How does an antibody grip a surface where greasy side chains, charges and exposed backbone sit side by side? That is the problem posed by this site on a DUF3572 domain-containing protein. Covering the nonpolar parts of its helices and loops also strips water from polar neighbors, which then need new partners.

Target: MKHKPGSVRSGKGARIDRDGAEALAVSALGFLAAEPERLDRFMALTGLAPDTLRLAAGEPGFLVAVLDHVVSDESLLLTFSANAGRPPEEALMARDLLAGPNAMGLREG

Starting antibody Fv: VH: QVQLVQSGAEVKKPGASVKVSCKAFGYNFTYYSMHWVRQAPGQGLEWVGWIHRNDGETRYAQKFQGRVTMTRDTSISTAYMELSRLRSDDTAVYYCARSLTPGHSLIASWGQGTMVTVSS VL: DIQMTQSPSSVSASVGDRVTIACQASQYISIYLNWYQQRPGKAPQLLIYAADTLESGVPSRFSGSGSGTDFTLTINSLQPEDFATYYCQQGYSFPLTFGGGTKLEIK

Folding the sequences together gives this model.
Amino acid sequence: MKHKPGSVRSGKGARIDRDGAEALAVSALGFLAAEPERLDRFMALTGLAPDTLRLAAGEPGFLVAVLDHVVSDESLLLTFSANAGRPPEEALMARDLLAGPNAMGLREG
Amino acid sequence: QVQLVQSGAEVKKPGASVKVSCKAFGYNFTYYSMHWVRQAPGQGLEWVGWIHRNDGETRYAQKFQGRVTMTRDTSISTAYMELSRLRSDDTAVYYCARSLTPGHSLIASWGQGTMVTVSS
Amino acid sequence: DIQMTQSPSSVSASVGDRVTIACQASQYISIYLNWYQQRPGKAPQLLIYAADTLESGVPSRFSGSGSGTDFTLTINSLQPEDFATYYCQQGYSFPLTFGGGTKLEIK
């Protein structure tokens, strides 16, 4: 595993690097997928189709989109974080780290 | 801002081919897939197909399979749709439209349309 | 392929009226339903996505509802600029498909 420059530190002293941020995003996808309505809302709001999800999952910016969706809804963020046993700020930090200055936006323009 | 500018109107004979271009402005062309949608005069919208932003994978509506080819030239931020063996019922306005995100099915920004008239 | 059926095909209404347009999918599509507005001579524009979410800049007099197979677009207190043709479109599976359209005309 490569340790990336720009590790993000939370106010509780936690650190998250890019690999950790990616792992948290994958966990967030699993959280969404555990309930069909959560997954459908994420996909419909981001313009994804169920029959192309596998292709979308391989795209740059997909994991950023997952985290962005979760952190944009306070109830969803708190529920995810509680289920993961992690502080809510970690999802925000992970989204910011993966987004970076060159991250693709889901809704540009 | 996002803008899609299409080539001008075309008049064709049955059996010919047409190639419509769609030049993109205001965003990173290689990050978004392109849809093509047509509308016959006085009729509704019909999805023709889609070309994936990254690997050029295409998906076409079954009725166009074998007659349509969608391509792109990323060096000039331009997408193309070529339709062959034209028939009179291919007369329509053809729109290019950018997906909301890469590989996505939500059609967001539309070009101005290109009228293709097929008359014997 | 998923067929999308809109009703009515046309409706006449006055400024200030409330109008409801229905859209039905031939099979389950959850909330993967989008609405487009097309003014005469113009390209379609995205109005609503995910069944009930308004696109940026769309007035709040527009609303969408439904899930599964039955969907509704509602326009409260019609304005002159709302006289256009409206299309639903499913984003659930390829090929993407549109409803036949509903033309909203001034009475």

The structures and binding effects described here all come from computational prediction, with nothing measured. Numbering runs sequentially along each chain, not by an antibody scheme. Antibody residues are labeled heavy or light, and the rest belong to the target. Each mutant is made from, and compared with, the working design, meaning the best so far.

## Mutant 1: heavy 59, light 49

Changing heavy arginine 59 to tyrosine and light tyrosine 49 to tryptophan has a strongly negative predicted effect. Heavy Arg59, in CDR-H2, grazes Asp51 and Thr52, while tyrosine makes no lasting contact. In the light framework, either ring rests against Leu45. Lost charge near Asp51 or extra bulk could be responsible, but the contacts don't settle it.

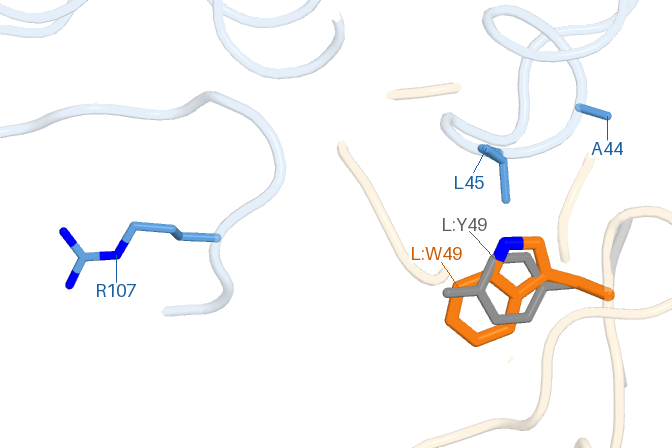
Light tyrosine 49 (gray) to tryptophan (orange), with target Ala44, Leu45 and Arg107 in blue. Here and below, any dashes link polar atoms that lie close in one sampled model; the description keeps to bonds found in a majority of the models.

## Mutant 2: light 50 and 55

Light alanine 50 to tryptophan comes with light glutamate 55 to isoleucine, and the predicted effect is sharply negative. Originally, these CDR-L2 residues tuck against Ala44 and Leu45 and form a salt bridge with Arg107, respectively. The mutant cannot be placed reliably, so crowding and the lost charge pair remain only suspects.

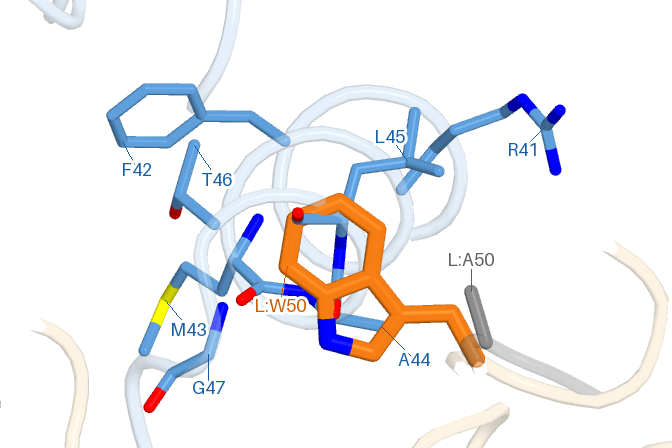
Light alanine 50 to tryptophan, overlaid on the working design's pose beside Arg41 through Gly47.

## Mutant 3: light 31

The predicted effect of light isoleucine 31 to threonine is negative. In CDR-L1, isoleucine lies across Asp40, Arg41 and Ala44. Threonine instead hydrogen-bonds to Arg41, as does the backbone of light Ala50. The new bonds apparently do not repay the lost packing: even charged residues have carbon stems worth covering.

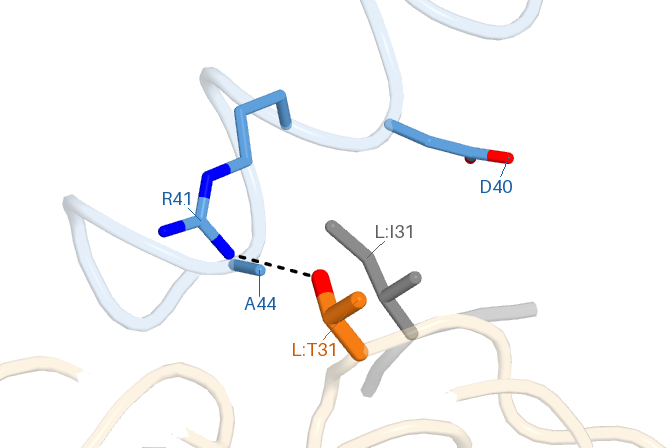
Light isoleucine 31 to threonine, beside Asp40, Arg41 and Ala44.

## Mutant 4: light 50

On its own, light alanine 50 to methionine has a large negative predicted effect. Alanine's methyl group fits against Ala44 and Leu45, whereas methionine yields no dependable arrangement of the complex. Together with the tryptophan mutant, this suggests that the helix leaves room only for something small.

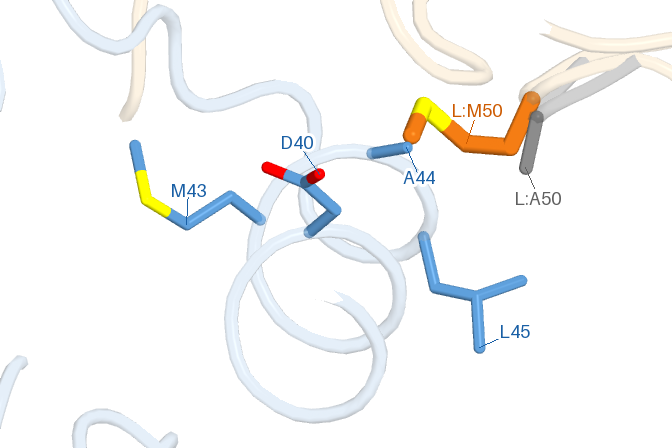
Light alanine 50 to methionine, overlaid on the working design's pose near Met43, Ala44 and Leu45.

## Mutant 5: heavy 98, light 32

Heavy arginine 98 to lysine is paired with light tyrosine 32 to arginine. The predicted effect is strongly negative. Heavy Arg98, in CDR-H3, hydrogen-bonds to the Glu108 backbone, while light Tyr32, in CDR-L1, bonds to Asp40 and covers Met43, Ala44 and Pro50. The mutant's placement is uncertain, and neither edit can be blamed alone.

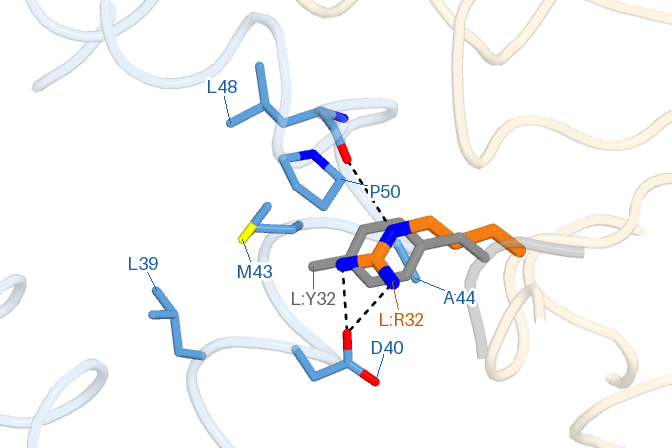
Light tyrosine 32 to arginine, near Asp40, Met43, Ala44 and Pro50.

## Mutant 6: heavy 100, light 32

With heavy leucine 100 to glutamine and light tyrosine 32 to asparagine, the predicted effect is about neutral. Glutamine keeps leucine's contact with Arg107. Asparagine gives up much of the ring's coverage and its Asp40 bond, but still touches Ala44 and bonds to the Leu48 backbone. CDR-H3 also trades contacts, with heavy Pro102 reaching Phe62 and Ala65, which may offset the losses. Neither edit is kept.

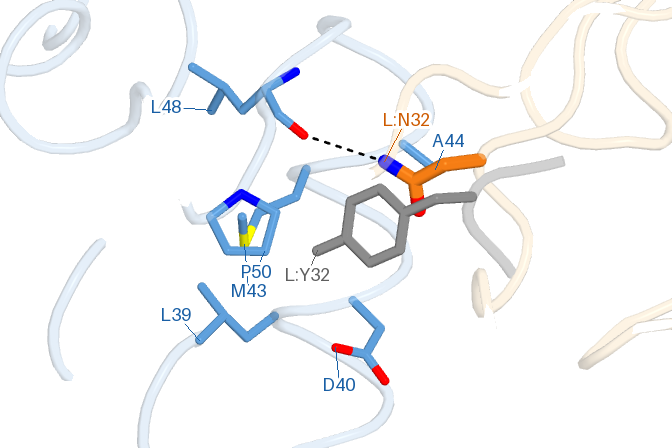
Light tyrosine 32 to asparagine, near Asp40, Ala44 and Leu48.

## Mutant 7: light 92

Switching light tyrosine 92 to lysine has essentially no predicted effect. Both side chains lean on Pro50 from CDR-L3, so lysine's carbon chain seems able to stand in for the ring. The starting antibody remains the working design.

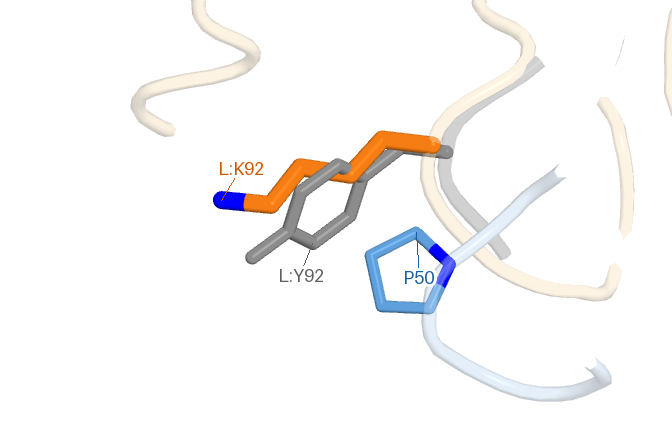
Light tyrosine 92 to lysine, next to Pro50.

## Mutant 8: heavy 105

For heavy serine 105 to asparagine, the predicted effect is positive. This CDR-H3 serine bonds to the Gly47 backbone through both its own backbone and its hydroxyl. Asparagine preserves the backbone pairing, settles against Ala49 and Thr52, and hydrogen-bonds to Asp51 and Thr52. An amide reaches farther than a hydroxyl and has separate donor and acceptor atoms, which probably suits this polar loop. The edit joins the working design.

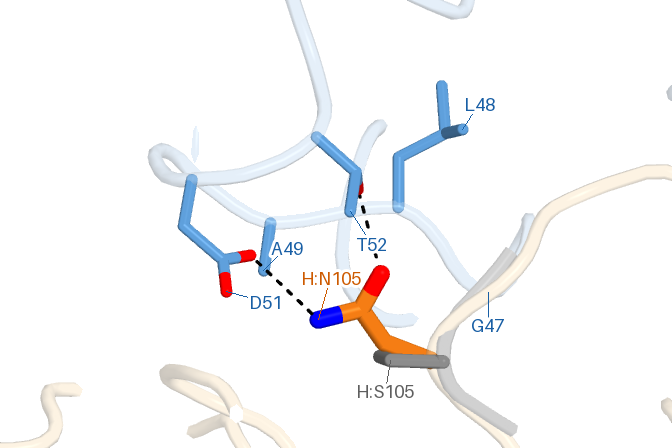
Heavy serine 105 to asparagine, with Gly47, Ala49, Asp51 and Thr52.

## Mutant 9: heavy 98 and 102

Combining heavy arginine 98 to lysine with heavy proline 102 to isoleucine gives a roughly neutral predicted effect. Lysine loses arginine's bond to the Glu108 backbone. Where proline touches Met104, isoleucine meets Phe62, Ala65 and Gly105. New nonpolar contact may balance the lost bond, and the pair is set aside.

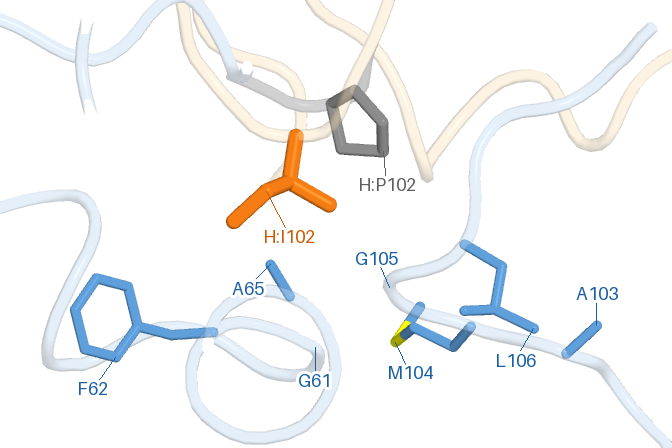
Heavy proline 102 to isoleucine, among Phe62, Ala65, Met104 and Gly105.

## Mutant 10: light 49

Light tyrosine 49 to isoleucine has a negligible predicted effect. Both residues contact Leu45, suggesting that this framework position can supply its nonpolar surface without a ring. The working design keeps tyrosine.

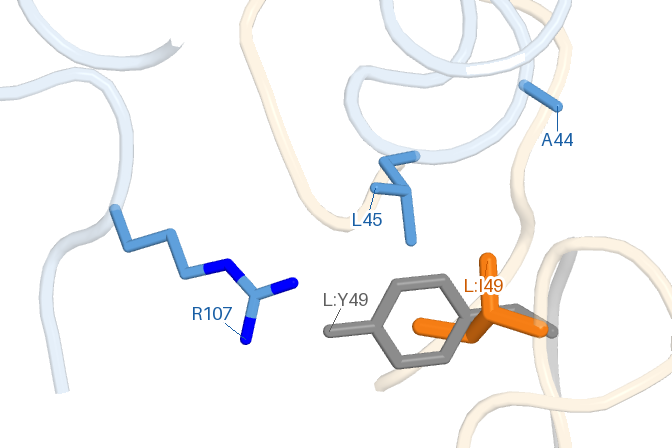
Light tyrosine 49 to isoleucine, near Ala44, Leu45 and Arg107.

## Mutant 11: heavy 106, light 93

Heavy leucine 106 to phenylalanine plus light serine 93 to lysine produces a large negative predicted effect. Phenylalanine adds Ala44 to leucine's Gly47 contact, and lysine touches Asp51 as serine does. Nearby, however, heavy Asn105 loses its hydrogen bonds to Asp51 and Thr52. Either larger side chain might be disturbing that network, a reason to check an edit's neighbors too.

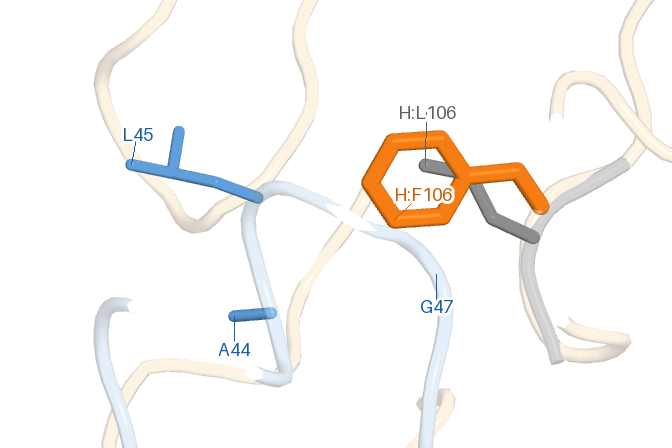
Heavy leucine 106 to phenylalanine, beside Ala44, Leu45 and Gly47.

## Mutant 12: heavy 31 and 101

Heavy tyrosine 31 to asparagine accompanies heavy threonine 101 to isoleucine, and the predicted effect is positive. In CDR-H1, tyrosine's contacts with target Pro101 and Asn102 give way to a faint brush with Glu108. In CDR-H3, threonine bonds to the Thr46 backbone and touches Arg107, whereas isoleucine lies against target Leu106.

Next door, heavy Pro102 moves from Met104 to Thr46, Leu48 and Phe62. Better seating of the loop on nonpolar surface is a plausible explanation, though the edits' contributions cannot be separated. Both are carried forward.

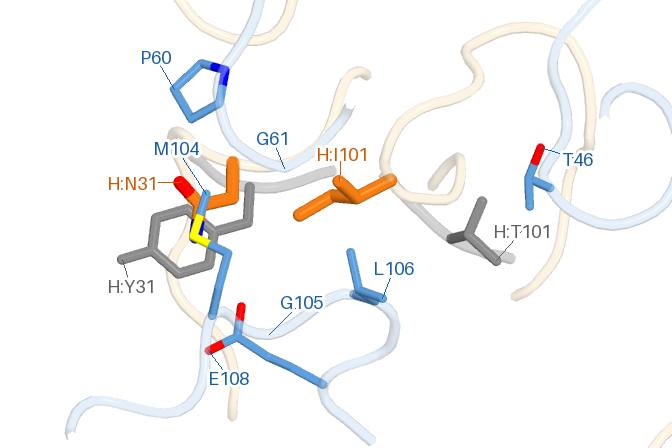
Heavy threonine 101 to isoleucine and heavy tyrosine 31 to asparagine, with target Thr46, Met104, Leu106 and Glu108.

## Mutant 13: heavy 32

The predicted effect of heavy tyrosine 32 to histidine is close to neutral. This CDR-H1 tyrosine rests on Glu108 and bonds to its side chain and backbone. Histidine retains the side-chain bond and touches Arg107, so another polar ring appears adequate. Tyrosine stays.

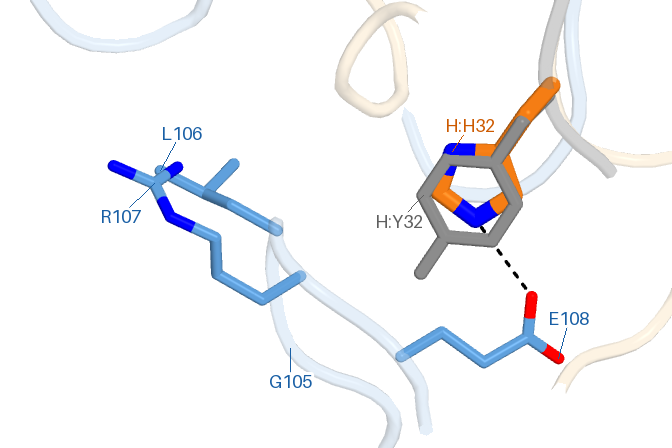
Heavy tyrosine 32 to histidine, beside Arg107 and Glu108.

## Mutant 14: heavy 32 and 100

Together, heavy tyrosine 32 to leucine and heavy leucine 100 to alanine have a negative predicted effect. The new leucine cannot replace tyrosine's hydrogen bonds to Glu108 and finds no stable contact. Alanine hardly reaches Thr46, where its predecessor covers both Thr46 and Arg107. Either loss could loosen the modeled hold on the target's tail.

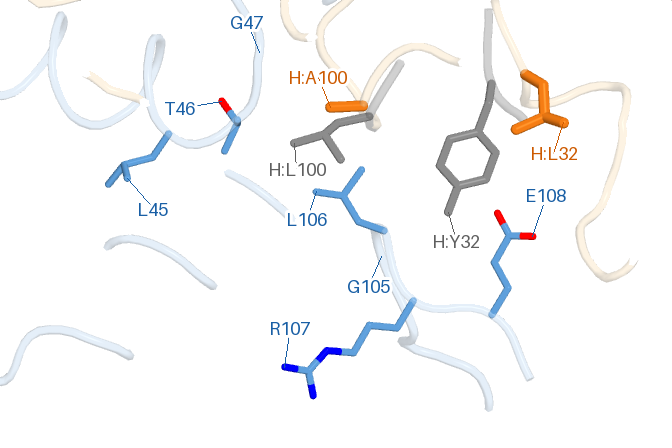
Heavy leucine 100 to alanine and heavy tyrosine 32 to leucine, near Thr46, Arg107 and Glu108.

## Mutant 15: heavy 52

Editing heavy histidine 52 to phenylalanine gives a negative predicted effect. Both rings contact Leu55 from CDR-H2, but histidine hydrogen-bonds to Glu59, while phenylalanine merely lies against it. Covering a carboxylate without offering a donor is probably costly. Heavy Pro102 also loses its contacts with Thr46, Leu48 and Phe62.

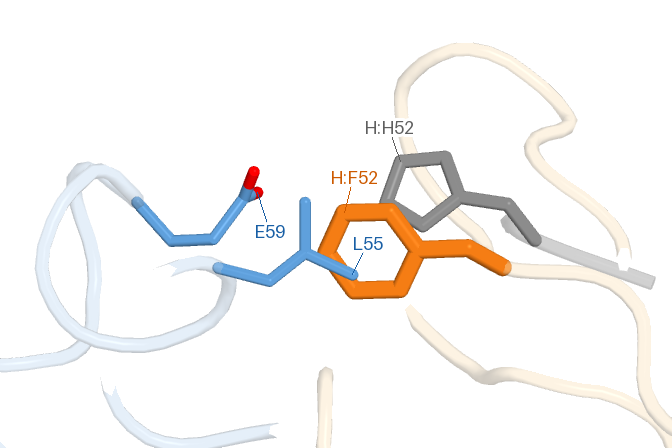
Heavy histidine 52 to phenylalanine, with Leu55 and Glu59.

## What the target asks of a binder

The best design overall is mutant 12, carrying heavy serine 105 to asparagine, heavy tyrosine 31 to asparagine and heavy threonine 101 to isoleucine. Relative to the start, their combined predicted effect is strongly positive, and the interface is modeled with confidence.

Final design: VH: QVQLVQSGAEVKKPGASVKVSCKAFGYNFTNYSMHWVRQAPGQGLEWVGWIHRNDGETRYAQKFQGRVTMTRDTSISTAYMELSRLRSDDTAVYYCARSLIPGHNLIASWGQGTMVTVSS VL: DIQMTQSPSSVSASVGDRVTIACQASQYISIYLNWYQQRPGKAPQLLIYAADTLESGVPSRFSGSGSGTDFTLTINSLQPEDFATYYCQQGYSFPLTFGGGTKLEIK

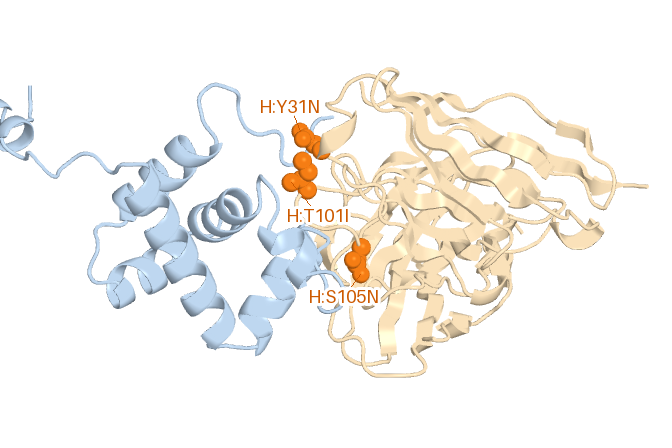
The final complex, with the target pale blue, the antibody pale orange and the side chains changed from the start as orange spheres.

Along the helix from Asp40 to Leu45, the predictions favor a close nonpolar fit: small alanine at light 50, isoleucine at light 31, and tyrosine or isoleucine at light 49. In CDR-H3, they favor backbone pairing with Thr46 and Gly47, plus an amide at heavy 105 for Asp51 and Thr52. Isoleucine at heavy 101 is supported only alongside asparagine at heavy 31.

The target's charges do well with partners. The favored design offers hydrogen-bonding rings at heavy 32 and 52 to Glu108 and Glu59, and salt bridges from heavy Arg53 to Glu59, light Asp52 to Arg41 and light Glu55 to Arg107, though no mutant tests those bridges in isolation.

The predictions argue against bulk at light 50, trading light 31's packing for a hydrogen bond, and removing the donor at heavy 52. Paired edits add more tentative warnings against crowding heavy Asn105 and stripping contacts from Arg107 and Glu108.